# A minibinder for a CspA family cold shock protein

The target is a CspA family cold shock protein from Alphaproteobacteria.

Target sequence: MPPQVVGQGKGTVKFFNGQKGFGFIVRDDGGEDVFVHISAVEQAGLTGLAEGQPLEFTLVDRGGRVSATDLKIEGEPLPVQERAPREPRAGGGGFGGGPQRQLTGEKAQGTVKFFNAMKGFGFISRDDGQPDAFVHISAVERAGLAGLNEGDRVEFELEVDRRGKTAAVNLQPIQ

Starting binder: QFFFGNLEGFSRRELKYIFIYLQEEVIDSYNELNRAEKEGDKKKKAKAEEEFEEAVEEFGEFFKEMRKKDFYYDFFNQ

Modelled complex:
Amino acid sequence: MPPQVVGQGKGTVKFFNGQKGFGFIVRDDGGEDVFVHISAVEQAGLTGLAEGQPLEFTLVDRGGRVSATDLKIEGEPLPVQERAPREPRAGGGGFGGGPQRQLTGEKAQGTVKFFNAMKGFGFISRDDGQPDAFVHISAVERAGLAGLNEGDRVEFELEVDRRGKTAAVNLQPIQ
Amino acid sequence: QFFFGNLEGFSRRELKYIFIYLQEEVIDSYNELNRAEKEGDKKKKAKAEEEFEEAVEEFGEFFKEMRKKDFYYDFFNQ
């Protein structure tokens, strides 16, 4: 989906991780925190953002997800630290036996965005507007398909992996 | 290990889809972590933190590989 400008905002940088290339901004108006990519920071002539820096920005919506662009620093620029910001870390559950992948029982229909056979995966745009479904070449092979092409129409079931992410399985063409 | 492998062999259009997918994973997992914290469910929070950390790691690896490309600036600043 193309991004849509939905307004202007003011906020304060919650954190910015220059090593990973993103951060989040807390909005003054109490809305959900806003994602910011390092490219927007670089376009503003900045090398990074300091935690606590007040700024203005344009709000852009893509698929219900809001991010910031057109950044403008408010007031005095705060020092930007070069050290890696601390990220939340899971408690190190070295338990490698996470839940098996499971079918959700839901069938979905969609359109193949791309499938790269050399890399062994692609993505399917879902008709129901939910996030794109990942598809692995093993599911294509199991369905008896020679491959997938951009624009192909398919019906599929959803399988949830240990990360809670869905993947398309049990593919059937539906042209 | 980076889920998508190295980025050689992807077209720029395919890389754009991968970028959007990874960005959505970061945003979605961050929001889920915030919800789990608000609900006070320790098991949900621990799972959400793991998912967020994994999303951030994948996003960071994509960024690391993309900044090596001669088309890096044009790719993000269309």
């Amino acid at each position: 989906m193309p991004p849509q400008v939905v307004g202007q905002g003011k906020g304060t940088v919650k954190f910015f991780n220059g090593q990973k290339g993103f951060g989040f901004i807390v909005r003054d108006d109490g809305g959900e925190d806003v994602f910011v990519h390092i490219s927007a920071v670089e376009q503003a002539g900045l090398t990074g953002l300091a935690e606590g820096q007040p700024l203005e920005f344009t709000l852009v919506d893509r698929g219900g997800r809001v991010s910031a662009t057109d950044l403008k620093i408010e007031g005095e620029p705060l020092p930007v630290q070069e050290r890696a910001p601390r990220e939340p870390r899971a408690g190190g559950g070295g338990f490698g036996g996470g839940p098996q992948r499971q079918l959700t029982g839901e069938k979905a229909q969609g359109t193949v965005k791309f499938f790269n056979a050399m890399k062994g995966f692609g993505f399917i745009s879902r008709d129901d507007g939910q996030p794109d479904a990942f598809v692995h070449i093993s599911a294509v092979e199991r369905a008896g398909l020679a491959g997938l092409n951009e624009g192909d129409r398919v019906e599929f079931e959803l399988e949830v992996d240990r990360r809670g992410k869905t993947a398309a399985v049990n593919l059937q063409p539906i042209q | 290990q980076f889920f998508f492998g190295n980025l050689e062999g992807f077209s720029r259009r395919e890389l754009k889809y991968i970028f959007i997918y990874l960005q959505e994973e970061v945003i979605d997992s961050y929001n889920e972590l915030n919800r789990a914290e608000k609900e006070g469910d320790k098991k949900k929070k621990a799972k959400a933190e793991e998912e967020f950390e994994e999303a951030v790691e994948e996003f960071g690896e994509f960024f690391k590989e993309m900044r090596k490309k001669d088309f890096y600036y044009d790719f993000f600043n269309q």

All structures and binding effects described here are computed, and none has been measured.

## Helices 1 and 2

The first design makes the swap E50F in binder helix 2, where the glutamate has no steady contact with the target. Predicted binding is about the same. F50 packs on target R163, while binder E54 stops doing so, so one contact may simply replace another. The starting binder remains the working design.

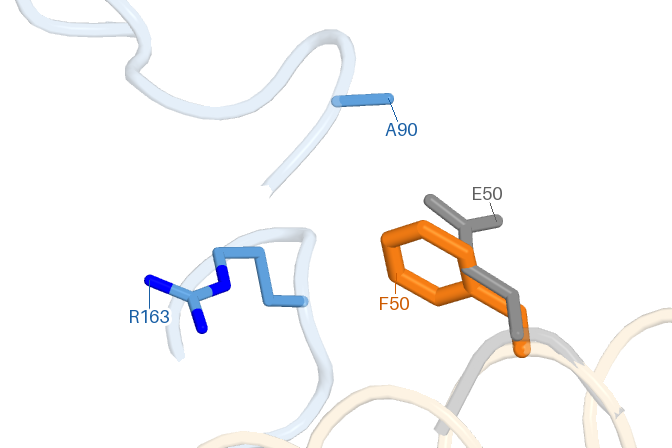
E50F near target A90 and R163, with the old side chain in gray, the new one in orange and target residues in blue. In every panel, a dashed line is a polar contact in that particular model; the description keeps to bonds found in a majority of the models.

Next come Q23M and E51K. In helix 1, Q23 packs on target F35; in helix 2, E51 lies against target R163. The pair is predicted to strengthen binding and enters the working design. M23 keeps the F35 contact, whereas K51 only grazes target G164. Nonpolar methionine plausibly suits an aromatic ring better than an amide does, though neither swap is tested alone.

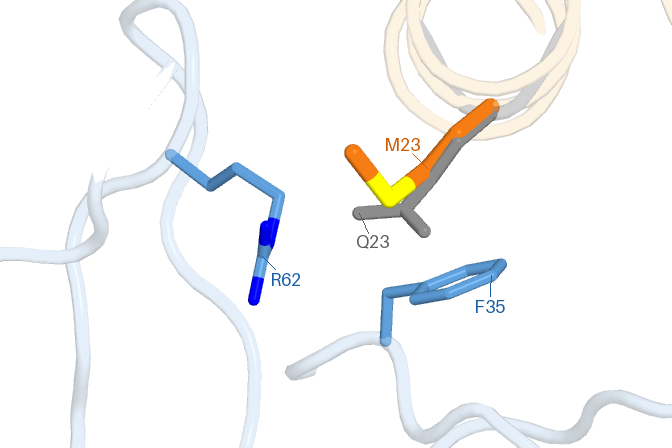
Q23M beside target F35 and R62.

N34M changes a helix 1 residue that brushes target K14 and D33, and V56A shortens a helix 2 residue resting on target K20 and F22. Together they are expected to enhance affinity, and both are kept. M34 stays peripheral, A56 retains F22, and binder F52 now reaches that ring too. The smaller, helix-friendly alanine may let helix 2 settle closer.

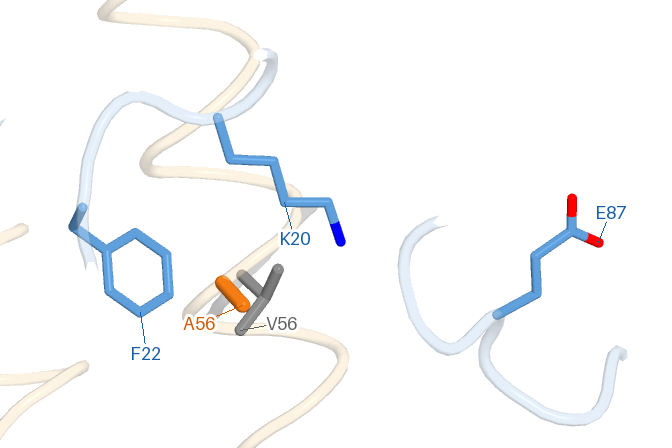
V56A with target K20, F22 and E87.

## The N-terminal loop and helix 1

One design combines F4V, Y21D and R35D. Binder F4, in the N-terminal loop, packs on target F121 and F134; Y21 packs on target F123; and binder R35 forms a salt bridge with target E32. Predicted binding is far weaker, and the swaps are dropped. No reliable pose emerges, so the new contacts are unknown. Removing aromatic packing and turning a charge attraction into a repulsion could both contribute.

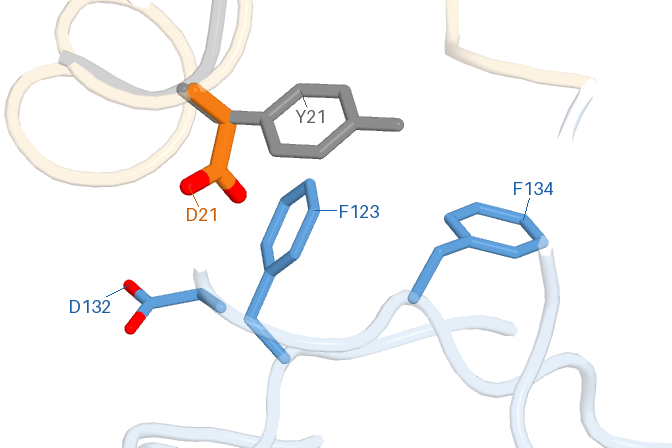
Y21D laid onto the earlier design's pose, with target F123, D132 and F134.

F4Y, M23R and D70P alter the same loop phenylalanine, the methionine on target F35, and a loop aspartate with no steady partner. This set is predicted to be harmful and is discarded. Y4 leaves the target's rings and only skims K119 and H136, while P70 makes no lasting contact. R23 still lies on F35 but brings positive charge close to target R62, a plausible cost that is not isolated here.

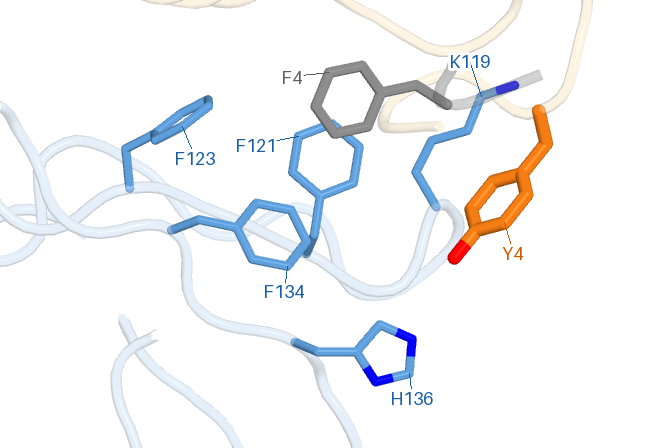
F4Y among target K119, F121, F123, F134 and H136.

I20Y stands alone, at a helix 1 position that packs on target R62. It is predicted to be advantageous and joins the working design. Y20 both packs on the arginine and hydrogen-bonds to it, which isoleucine cannot do, and this likely helps. Contacts also shift elsewhere: binder Y17 gains a hydrogen bond to target D132, and binder Y72 loses one to target E42.

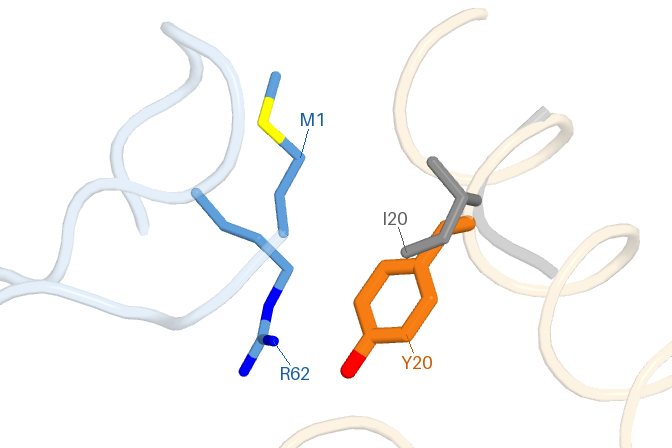
I20Y next to target M1 and R62.

## Around target F22, H37 and F114

R13K and F59I follow. Binder R13, in helix 1, forms a salt bridge with target E150, and F59, in helix 2, packs on target F22 and H37. Predicted binding is weaker, so neither is adopted here. K13 keeps the bridge, I59 packs on target F22 and F35, and binder Y17 loses target F123 and D132. Lysine may be a poorer partner for E150, but the contacts do not settle the cause.

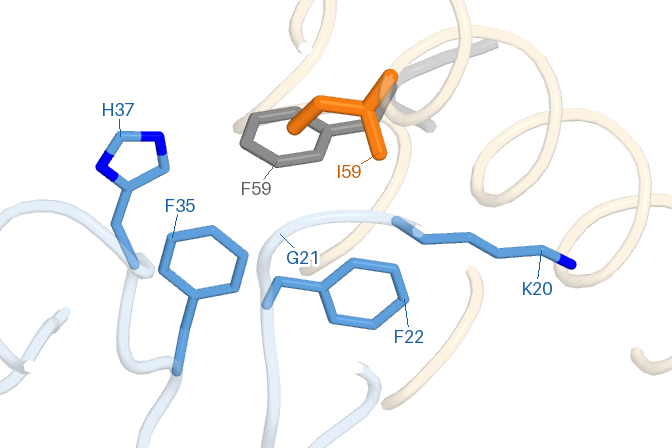
F59I with target K20, G21, F22, F35 and H37.

F59I returns with E24A and F63N. Binder E24 packs on target R65 and forms a salt bridge with it, while F63 lies against target Q19, K20, G21 and I38. The combination is predicted to strengthen binding and becomes the working design. A24 keeps the packing without the bridge, and I59 again meets F22 and F35. N63 hydrogen-bonds to the backbone of target K20 and to H37, the ring F59 used to touch. A small amide probably suits this polar spot, perhaps complementing I59, although no swap can take sole credit.

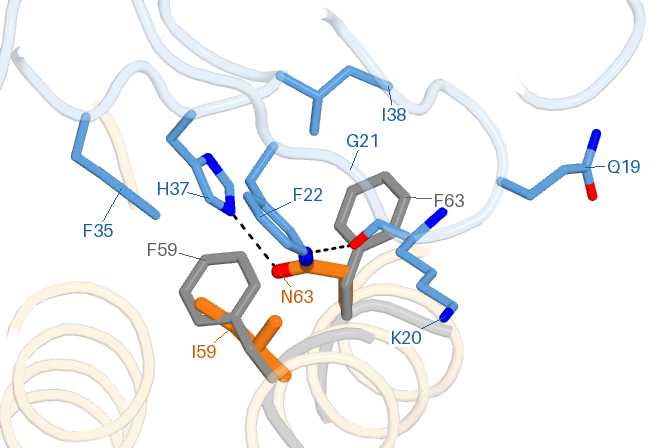
F63N and F59I with target Q19, K20, G21, F22, F35, H37 and I38.

The next swaps are Y17F, I18V and E58F. In helix 1, Y17 packs on target K113 and F114, and I18 has only glancing contact with target F114 and F123. E58, in helix 2, pairs with target R163. The design is expected to reduce affinity and is set aside. F17 keeps the same partners, V18 packs on target F114 and F121, and F58 lies on target K165. The added packing may not repay the lost salt bridge.

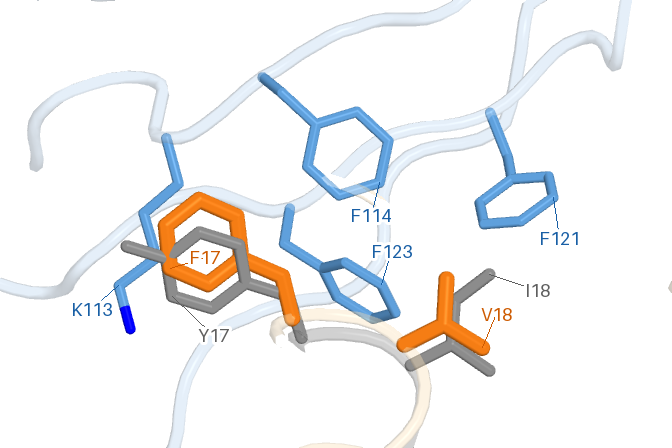
Y17F and I18V near target K113, F114, F121 and F123.

## The N-terminal loop and scattered helix positions

F3P replaces a loop residue that packs on target F134, and K45I a helix 2 residue with no steady contact. Both together are predicted to be tolerated, without gain, so the working design stays. P3 still meets F134 and I45 finds no partner. Proline's nonpolar ring seems an adequate substitute here.

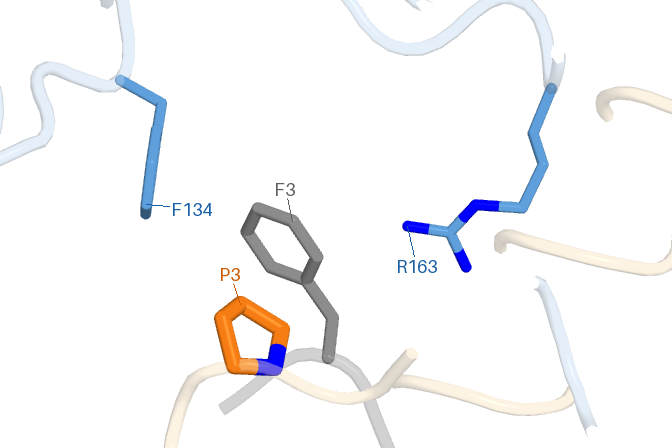
F3P with target F134 and R163.

D74E lengthens an acidic residue in helix 3 that has no regular contact with the target. Predicted binding is essentially unchanged, and the swap is not kept. E74 also stays clear of the target and carries the same charge, which likely explains the indifference.

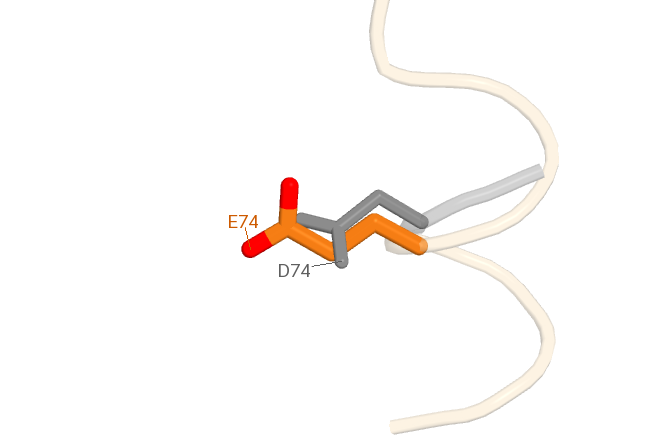
D74E, with no target residue close enough to be drawn.

F4Y is now tried alone, where the working design's F4 packs on target F121 and F123. It is predicted to be harmless but no improvement, and is left out. Y4 holds no steady contact, which suggests that this packing is dispensable here. It also points toward M23R or D70P as the earlier liability, though the background differed.

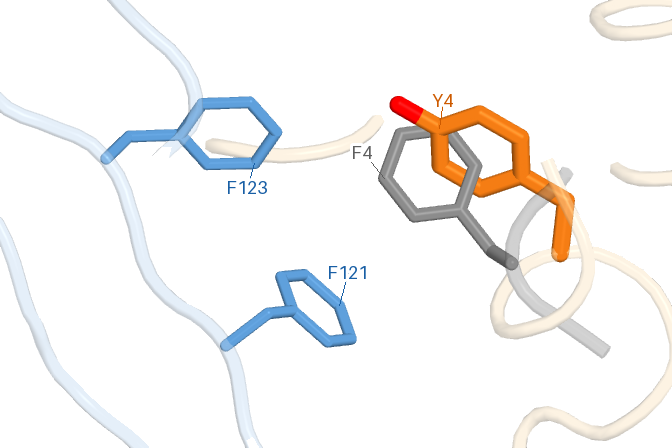
F4Y beside target F121 and F123.

F3L, E25K and V26Q come together. Binder F3 rests on target F134, E25 brushes target K165, and V26, in helix 1, sits against target F22, F24 and F35. These swaps are predicted to weaken binding and are dropped. L3 retains F134, K25 remains marginal, and Q26 loses F24. A polar amide probably fits this aromatic patch poorly, and K25 places like charge near K165.

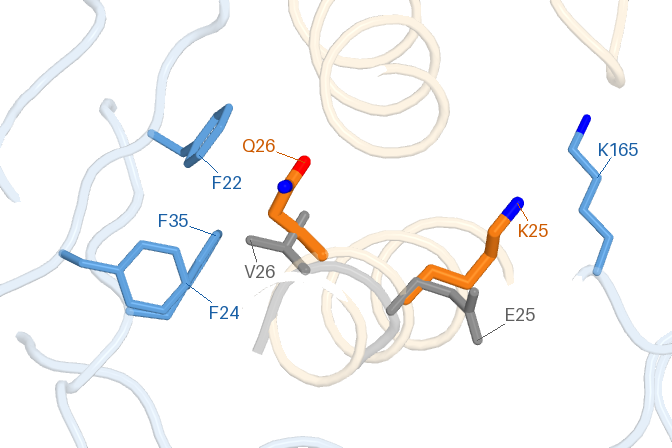
V26Q and E25K with target F22, F24, F35 and K165.

Another design pairs F4Y, at the ring on target F121 and F123, with E8D, whose loop position makes a backbone hydrogen bond to target K119. Predicted binding holds about level, and the working design stands. Y4 again disengages, D8 keeps the bond, and binder F2 replaces F3 on target F134. The loop appears adaptable, and a backbone bond need not depend on side-chain length.

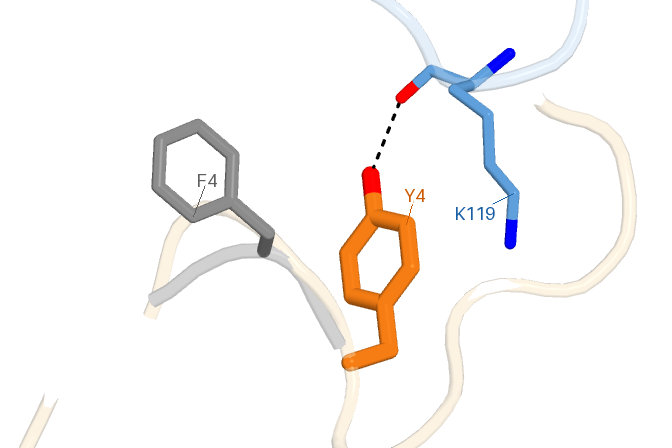
F4Y near target K119, with the old binder laid onto the new pose.

F3P, at the contact with target F134, is next combined with E49K, where the helix 2 glutamate packs on target R89. The pair is predicted to be damaging and is not retained. P3 now only grazes target F121, and K49 has no steady partner. Since F3P was tolerated earlier, charge reversal near R89 is the likelier cause, although the loop contact changes too.

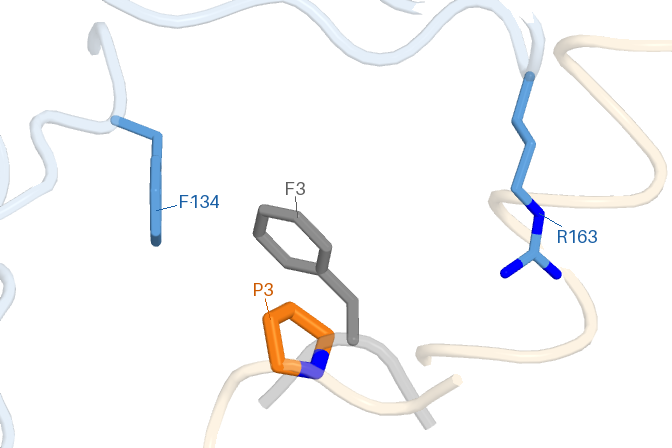
F3P shown with target F134 and R163.

G9S changes a loop glycine whose backbone hydrogen-bonds to target N116, and E54D shortens a helix 2 residue lightly touching target R163 and K165. No clear change in affinity is expected, and neither swap goes forward. D54 forms a salt bridge with R163, but the backbone bonds from binder positions 8 and 9 disappear. The gain and losses may cancel.

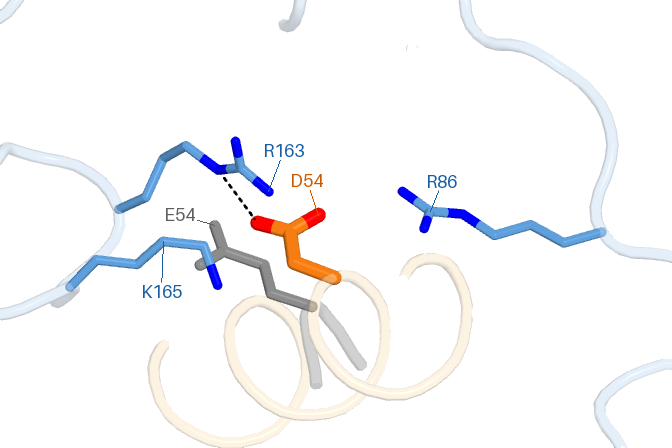
E54D near target R86, R163 and K165.

## Along the helix faces

E25P, A56E and R67K alter the helix 1 glutamate brushing target K165, the alanine on target F22, and a helix 2 arginine paired with target E42. Predicted binding is much weaker, and all are discarded. P25 has no steady contact, K67 keeps the salt bridge, and E56 hydrogen-bonds to target N17 while packing on K20 and F22. These contacts hardly explain so large a loss. Proline may distort helix 1, and glutamate may be too large and charged beside F22.

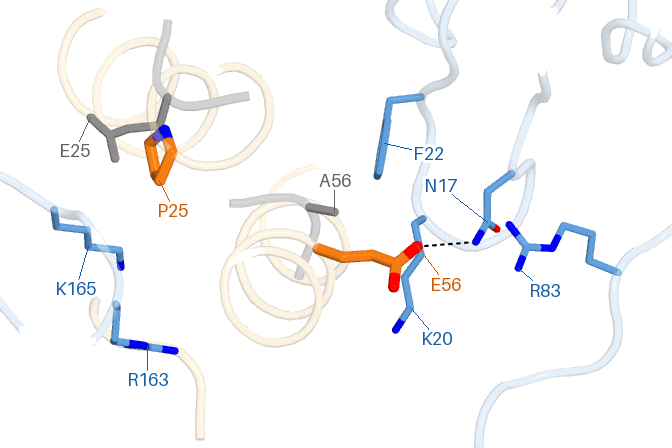
A56E and E25P with target N17, K20, F22, R83, R163 and K165.

F19L and M34V both fall in helix 1, where F19 packs on target H37 and M34 skims target K14, D33 and P88. The design is predicted to weaken binding and is not kept. L19 nearly loses H37, V34 makes no steady contact, and binder Y20 and M23 lose target G63 and R62, respectively. Reduced aromatic packing and valine's lower preference for helices are both plausible reasons.

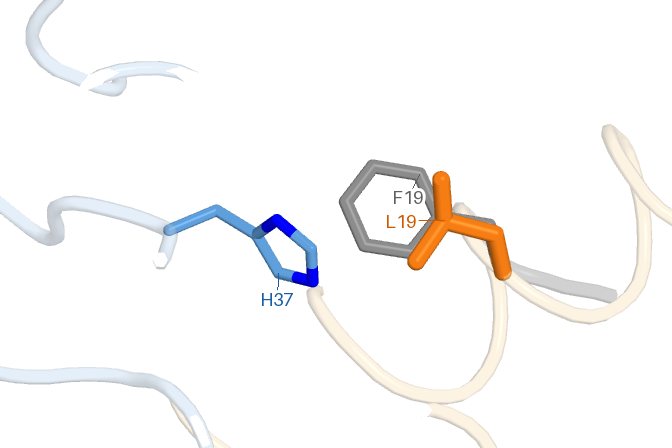
F19L beside target H37.

## What the target wants

The best design overall is the one that introduced E24A, F59I and F63N, on top of Q23M, E51K, N34M, V56A and I20Y. Its modelled interface is confident, and its predicted binding is far stronger than that of the starting binder.

Final binder: QFFFGNLEGFSRRELKYIFYYLMAEVIDSYNELMRAEKEGDKKKKAKAEEKFEEAAEEIGEFNKEMRKKDFYYDFFNQ

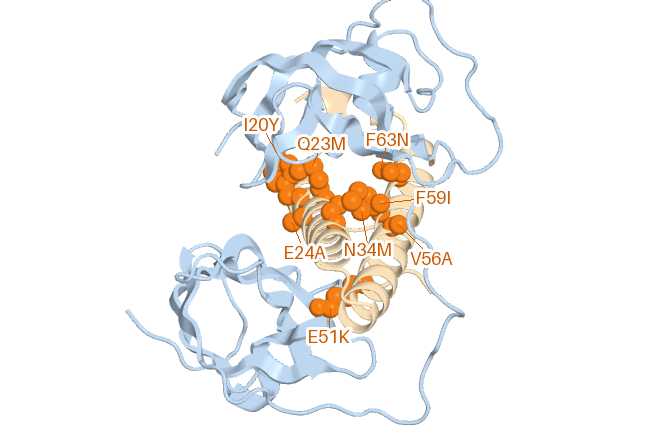
The whole final complex, with the target in pale blue, the binder in pale orange and side chains that differ from the start as orange spheres.

The predictions favor nonpolar cover for target F22, F24 and F35, supplied by binder M23, V26, I27, F52, a small A56 and I59. Around that patch they favor groups that can hydrogen-bond: Y30 for target K14 and D33, N63 for the target's K20 backbone and H37, and Y20 for target R62. Y20 is the only gain traced to a single swap.

Favored designs also keep aromatic residues at binder positions 10, 17, 19 and 21, facing target F121, F114, H37 and F123, respectively. They match charges at the rim, with binder D28, E49, E57 and E58 near target R65, R89, K20 and R163, and binder R13 and R67 near target E150 and E42. Positions 3, 4, 8, 45, 50 and 74 accept at least some swaps with little predicted effect.

The predictions argue against positive charge near target R62 or R89, polar side chains at binder positions 26 and 56, proline within helix 1, and giving up the ring at 19 or 21 or the acid at 58. Each warning comes from a design with several swaps, so the blame on any one residue remains an inference.